Side-chain changes in a minibinder against an anti-sigma factor antagonist

The target was an anti-sigma factor antagonist from Streptosporangiaceae, possibly a single domain of the full protein. Its site was a largely helical surface where nonpolar side chains lay among small polar ones. All structures were modelled, so every effect on binding is a prediction rather than a measurement.

Target sequence: MDEFTVDLDRHGDIVVIRLHGELDLRTAPTLRDCLAVALSQLDAPIVVVDASRLTFCDSSGVSVLLSGYGLAKAAGGHLALSCVGGRLTRVLEVTGLISHFQIFPTTHEALAELR

Starting binder, 65 residues: RLPTFKELKKRFYEELKKEPEDGGDFADFFGLDPDDESIKDLDEEEFEKWFKENFPEFAKVFEEQ

In silico complex, binder last:
């Protein structure tokens, strides 16, 4: 079974979090801890969550992303998503959360816009 | 723009009726039993309460609009 991993990388004032594997109830705590670290590094933190290697995501995973978004906004920062797959896009569209998150096709575009 | 709970309930029921194409579907994303008929009978107020109890982080977003 492939391990769920989270890769944290800093691009100037922006932290990129890259997800690998399956984000669900079992693995959500790992992402929650990583988001806490990323959001604590700077005043008004900006985080981009890169989902290019995310192979599965359920409501537990999105709940952690929503919590992270709220924490980022409370700190005067922002949380954006990049490389969101088609299944997750459809769920976000149905729930209307597609307009809640700022979503970029690529991390490169996210970094260019958010600098 | 975020849907109202009335609109969200309608979307939920419409998605729950669809046949999955690839084995994954809307019910699986939310961890719902597709055979649980009690969700289908909820009125708007009951749906809102149920949604808030089961998916509080999602519901929190809708309350802030």
């Amino acid at each position: 079974m492939d391990e769920f991993t989270v890769d944290l990388d800093r691009h100037g004032d922006i932290v990129v979090i890259r997800l690998h594997g399956e984000l669900d109830l079992r693995t959500a705590p790992t992402l929650r801890d990583c988001l806490a670290v990323a959001l604590s590094q700077l005043d008004a933190p900006i985080v981009v969550v890169d989902a290019s290697r995310l192979t599965f995501c359920d409501s537990s995973g999105v709940s952690v992303l929503l919590s992270g978004y709220g924490l980022a906004k409370a700190a005067g920062g922002h949380l954006a998503l990049s490389c969101v797959g088609g299944r997750l896009t459809r769920v976000l569209e149905v729930t209307g959360l597609i307009s809640h998150f700022q979503i970029f096709p690529t991390t490169h575009e996210a970094l260019a816009e958010l600098r | 723009r975020l849907p109202t709970f009335k609109e969200l309930k309608k979307r939920f029921y419409e998605e729950l009726k669809k046949e999955p194409e690839d084995g994954g579907d809307f019910a699986d994303f939310f961890g719902l039993d597709p055979d649980d008929e009690s969700i289908k009978d909820l009125d708007e107020e009951e749906f809102e309460k149920w949604f808030k109890e089961n998916f509080p982080e999602f519901a929190k977003v809708f309350e802030e609009q």

The binder initially covered target residues from Cys57 to Leu66 and from Leu88 to His100. Each round mutated the incumbent, the best binder so far, and was judged against it.

Round 1 tested p.Glu15Asp + p.Phe30Gln. Glu15, in binder helix 1, had rested on target Val94, and Phe30, in helix 2, on target Ser59, Val91 and Thr95. The predicted effect was strongly negative. The binder could no longer be placed with confidence. Replacing a nonpolar ring with a polar amide may have been costly, although the shorter acid could also have contributed.

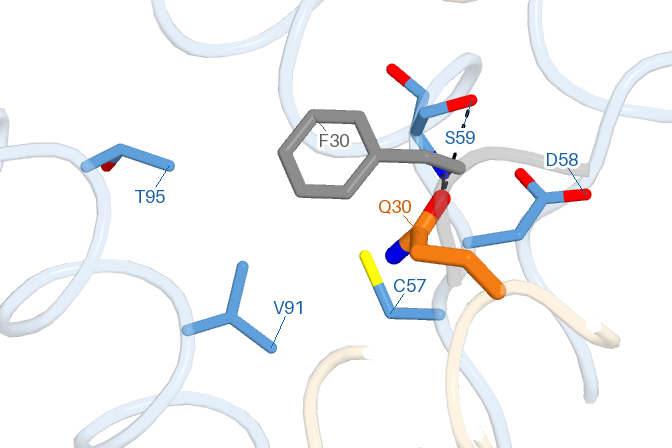
The p.Phe30Gln mutation near target Ser59, Val91 and Thr95, with the old side chain gray, the new one orange and target residues blue. In every panel, a dashed line is a polar contact in that particular model; the text goes by what most predictions agree on, which may be fewer bonds.

Round 2 introduced p.Asp35His at a loop position with no consistent target contact. Predicted binding was stronger, and this variant became the incumbent. His35 also stayed clear of the target, so the contacts did not explain the gain.

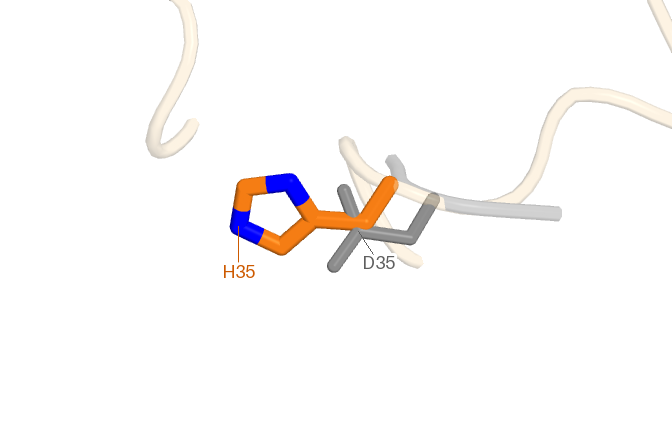
The p.Asp35His mutation, with no target residue near enough to be drawn.

Round 3 combined p.Val61Tyr + p.Phe62His in helix 5. Val61 had touched target Leu66, Leu97 and His100, and Phe62 target Thr95 and Leu97. The modelled interface deteriorated. Tyr61 reached target Tyr69 and hydrogen-bonded to the Leu66 backbone but left His100, while His62 traded its packing for a hydrogen bond to the Thr95 backbone. Binder Asp25 also lost its salt bridge to target Arg87. The new bonds apparently did not repay these losses.

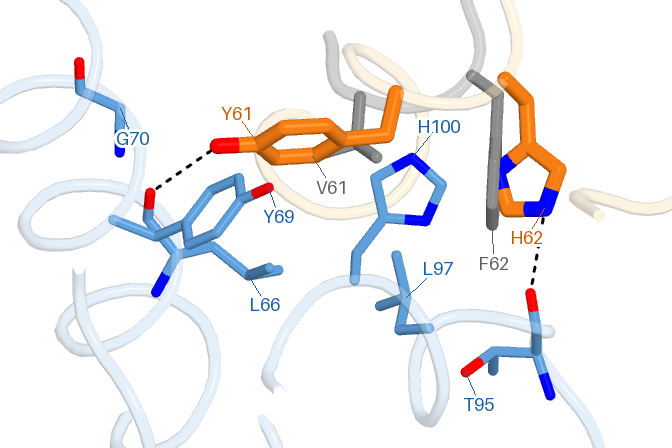
The p.Val61Tyr + p.Phe62His mutations near target Leu66, Tyr69, Thr95, Leu97 and His100.

Round 4 applied p.Val61His alone, again replacing the valine against target Leu66, Leu97 and His100. Computed binding went down. His61 kept those neighbours and hydrogen-bonded to His100, but binder Phe29 lost a hydrogen bond to target Ser59, and binder Phe30 left target Thr95. A larger side chain here may have shifted the binder's seating.

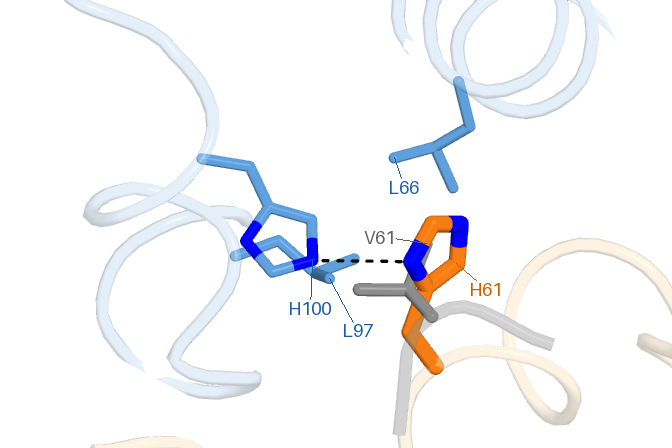
The p.Val61His mutation beside target Leu66, Leu97 and His100.

Round 5 paired p.Arg1Tyr + p.Phe29Val. The terminal Arg1 had only grazed target Ser99, whereas Phe29 in helix 2 lay across target Cys57, Asp58, Ser59, Val62 and Val91. Predicted binding was much weaker. Tyr1 found no lasting partner. Val29 retained the backbone hydrogen bonds to Ser59 and reached target Arg87, but no longer packed against Cys57, Ser59 or Val62. Losing the ring's broad coverage was the likelier cause, though it was not tested alone.

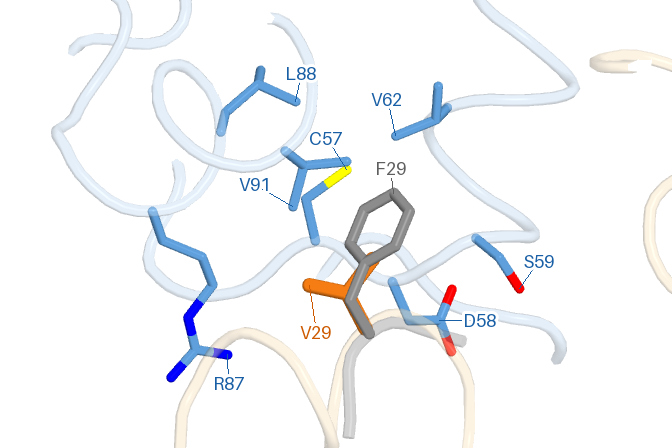
The p.Phe29Val mutation among target Cys57, Asp58, Ser59, Val62, Arg87 and Val91.

Round 6 made p.Pro3Met in the N-terminal loop, where the proline sat on target Thr95. This was predicted to impair binding severely. Met3 merely brushed target Val94, Thr95 and Gly96. Binder Leu2 left target Leu97, binder Arg11 lost its hydrogen bond to the target Val94 backbone, and the salt bridge to target Arg87 broke. Poor seating of the flexible methionine may have unsettled the surrounding interface.

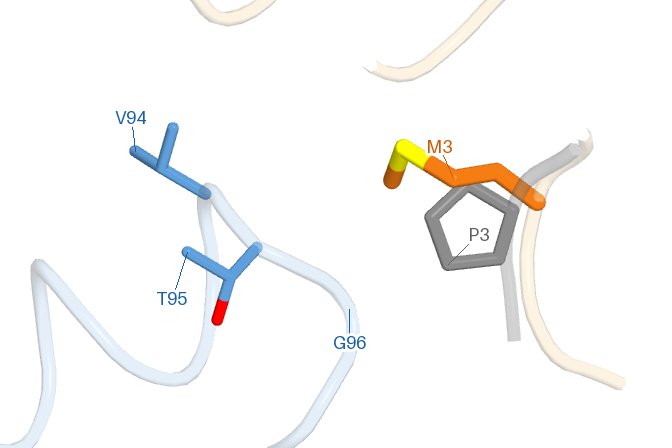
The p.Pro3Met mutation near target Val94, Thr95 and Gly96.

Round 7 examined p.Arg1Val + p.Glu15His. Arg1 had been in marginal contact with target Ser99, while Glu15 touched target Val94 and formed a salt bridge with target Arg90. The predicted effect was negative. Val1 hydrogen-bonded to Ser99 through its backbone, and His15 stayed on Val94 without the salt bridge. Removing the acid opposite Arg90 was a plausible cause.

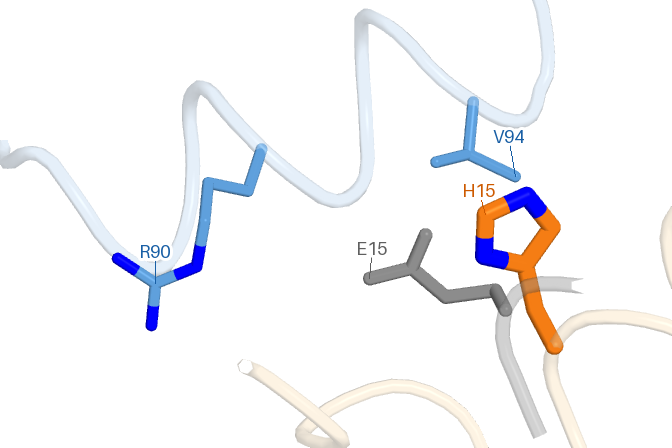
The p.Glu15His mutation beside target Arg90 and Val94.

Round 8 tested p.Arg1Ser + p.Phe62Tyr, replacing the arginine that skimmed target Ser99 and the ring on target Thr95 and Leu97. The modelled interface improved, and both mutations were carried forward. Ser1 only lightly touched target Gly96 and Ser99. Tyr62 still packed on Thr95, though not on Leu97 in this model, and hydrogen-bonded to the Thr95 backbone. Adding a hydroxyl while keeping the ring probably helped, but this round could not apportion the gain.

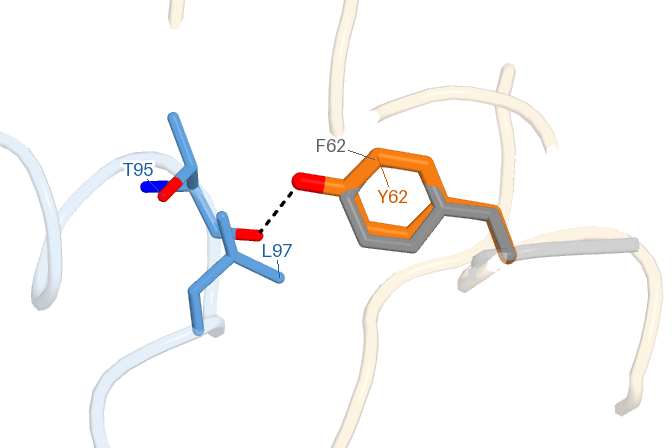
The p.Phe62Tyr mutation beside target Thr95 and Leu97.

Round 9 combined p.Pro3Leu + p.Phe58His. Pro3 had rested on target Thr95, and Phe58 in helix 5 on target Ser59, Val62, Ser63, Leu66 and Leu97. Computed binding was essentially unchanged, and the incumbent stayed. Leu3 packed against Thr95 and target Gly96, suggesting that position 3 needed a snug fit more than proline itself. His58 gave up Leu97 but hydrogen-bonded to the Ser59 backbone. Opposing effects could have cancelled.

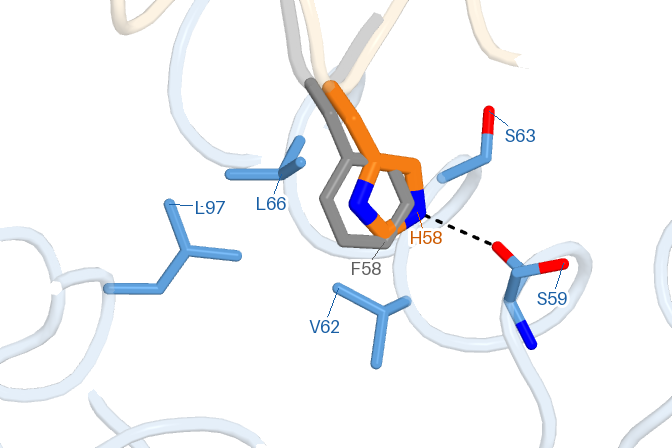
The p.Phe58His mutation among target Ser59, Val62, Ser63, Leu66 and Leu97.

Round 10 tried p.Leu2Ile + p.Phe58His. Leu2 in the N-terminal loop had touched target Leu97, as had Phe58, which also covered target Ser59, Val62, Ser63 and Leu66. The pair was predicted to improve binding and entered the incumbent. Ile2 moved onto target Ser99 and His100, and His58 hydrogen-bonded to both Ser63 and the Ser59 backbone. A polar ring plausibly suited these serines, but the gain could equally have come from the isoleucine.

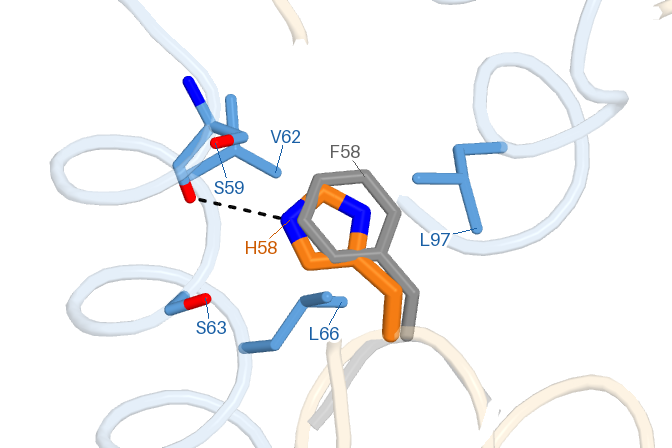
The p.Phe58His mutation with target Ser59, Val62, Ser63, Leu66 and Leu97.

Round 11 introduced p.Glu15Tyr + p.Glu57Arg. Glu15 had paired with target Arg90 and touched Val94; Glu57 in helix 5 lay on target Ser63 and hydrogen-bonded to Ser67. Predicted binding was weaker. Tyr15 kept only the Val94 contact, and Arg57 exchanged the Ser67 bond for one to the target Leu66 backbone, while packing more widely. As in round 7, the lost salt bridge may have mattered, although the charge reversal at position 57 could have contributed.

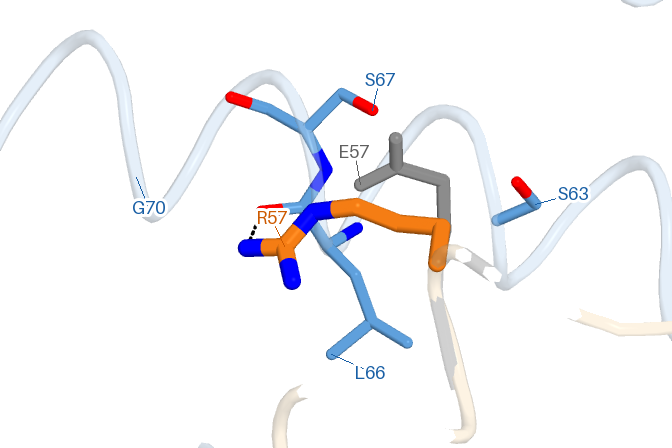
The p.Glu57Arg mutation near target Ser63, Leu66 and Ser67.

Round 12 made p.Leu8Ala in helix 1, where the leucine packed against target Thr95. Computed binding went down. Ala8 no longer reached the target, and binder His58 lost its hydrogen bonds to target Ser59 and Ser63. The leucine's bulk probably helped to enclose Thr95 and hold the binder in position.

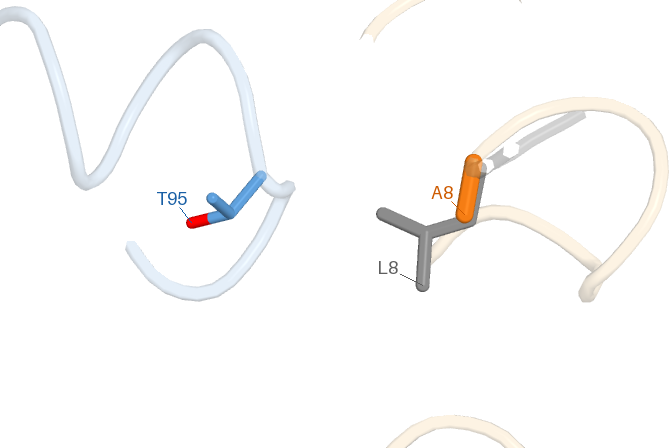
The p.Leu8Ala mutation near target Thr95.

Round 13 paired p.His58Phe + p.Val61Ile. His58 had hydrogen-bonded to target Ser59 and Ser63, and Val61 touched target Leu66, Leu97 and His100. The modelled interface deteriorated. Phe58 regained Leu97 at the expense of the hydrogen bonds, Ile61 kept the valine's neighbours, and binder Tyr62 lost the Leu97 contact it had in the incumbent. Either the missing bonds or extra bulk at position 61 could have been responsible.

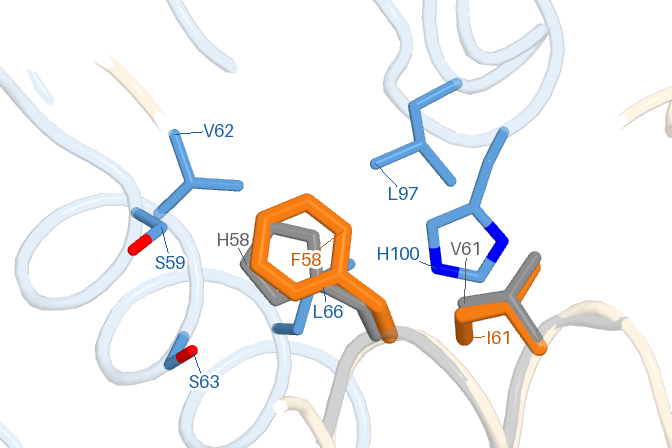
The p.His58Phe + p.Val61Ile mutations among target Ser59, Ser63, Leu66, Leu97 and His100.

Round 14 examined p.Thr4Ser + p.His58Phe. Thr4 was a loop residue without a regular target partner, and His58 was bonded to target Ser59 and Ser63. The predicted effect was about neutral, and neither mutation was kept. Ser4 remained away from the target, while Phe58 again exchanged hydrogen bonds for packing on target Leu97. The two rings thus seemed roughly interchangeable, pointing indirectly to Ile2 for the gain in round 10 and Ile61 for the loss in round 13.

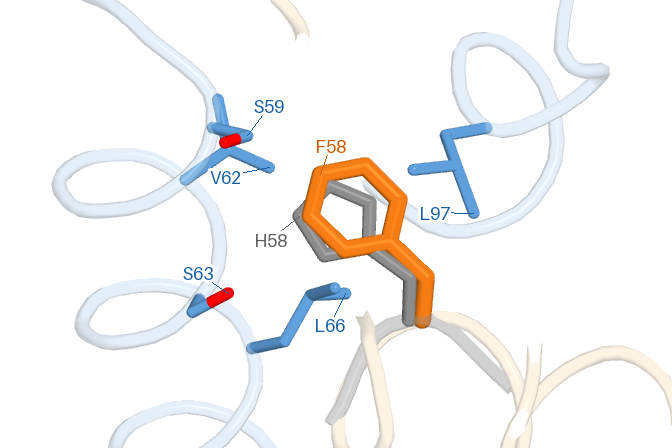
The p.His58Phe mutation beside target Ser59, Val62, Ser63, Leu66 and Leu97.

Round 15 applied p.Tyr62Phe alone. Tyr62 had packed on target Thr95 and Leu97 and hydrogen-bonded to the Thr95 backbone. The reversion was predicted to impair binding. Phe62 preserved the packing but lacked the bond. Because only the hydroxyl was removed, this supported a real contribution from that group in the models.

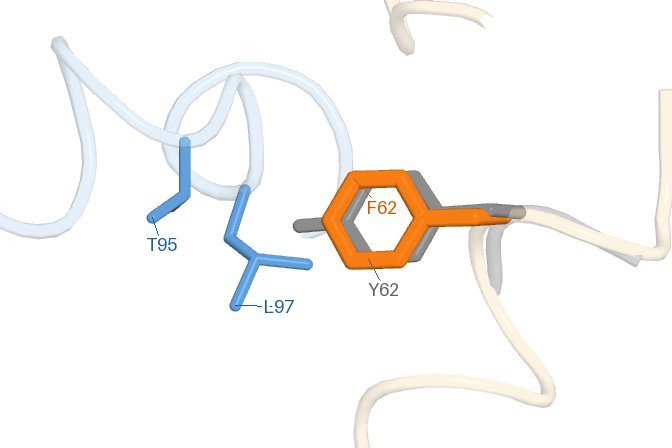
The p.Tyr62Phe mutation beside target Thr95 and Leu97.

Round 16 combined p.Phe26Leu + p.Phe55Met. Phe26 in helix 2 had covered target Val94 and Thr95, and Phe55, in a loop, touched target Ser59. Computed binding went down sharply. Leu26 reached only Val94, Met55 made no stable contact, and binder Ser1 lost its backbone hydrogen bond to target Ser99. Nonpolar character apparently could not substitute for ring size and shape at one or both positions.

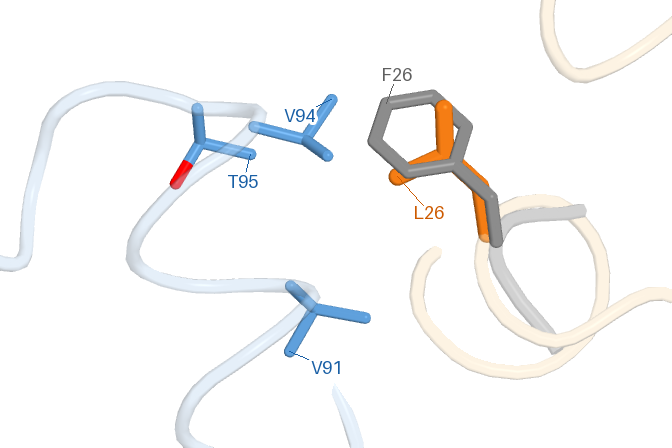
The p.Phe26Leu mutation near target Val91, Val94 and Thr95.

Round 17 tested p.Phe26Asn + p.Phe30Tyr. Both phenylalanines had touched target Thr95, with Phe26 also on target Val94 and Phe30 on target Ser59. Predicted binding was far weaker. Asn26 disengaged, Tyr30 retained only Ser59, and binder Asp25 separated from target Arg87. Polar groups probably suited this nonpolar patch poorly, though the mutations were not separated.

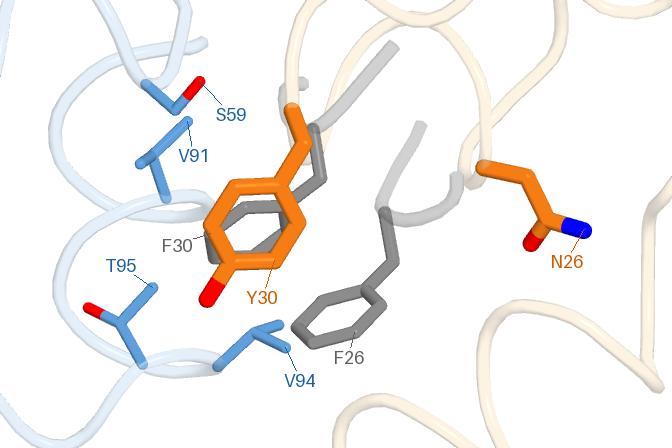
The p.Phe26Asn + p.Phe30Tyr mutations near target Ser59, Val91, Val94 and Thr95.

The best design was the incumbent from round 10, carrying p.Arg1Ser + p.Leu2Ile + p.Asp35His + p.Phe58His + p.Phe62Tyr. Its interface was modelled with confidence, and its predicted binding was much stronger than at the start.

Final sequence: SIPTFKELKKRFYEELKKEPEDGGDFADFFGLDPHDESIKDLDEEEFEKWFKENFPEHAKVYEEQ

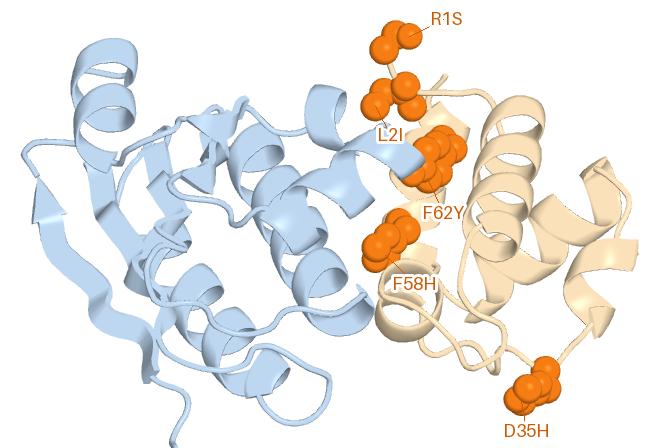
The final complex, with the target pale blue, the binder pale orange and side chains differing from the start as orange spheres.

Overall, the predictions favored phenylalanines at binder positions 26, 29, 30 and 55, covering the target surface around Ser59, Val62, Val91, Val94 and Thr95, although these were changed only in pairs of mutations. Target Thr95 was best enclosed by binder Pro3 and Leu8, with Tyr62 bonding to its backbone. Compact Val61 suited target Leu66, Leu97 and His100, and position 58 accepted histidine or phenylalanine. The favored design also placed Ile2 by target His100 and the acids Glu15 and Asp25 opposite target Arg90 and Arg87; the benefit of His35 remained unexplained. The predictions argued against shrinking or adding polarity to the phenylalanine cluster, methionine at position 3, alanine at 8, enlarging 61, replacing Glu15, and gaining hydrogen bonds at the cost of packing elsewhere.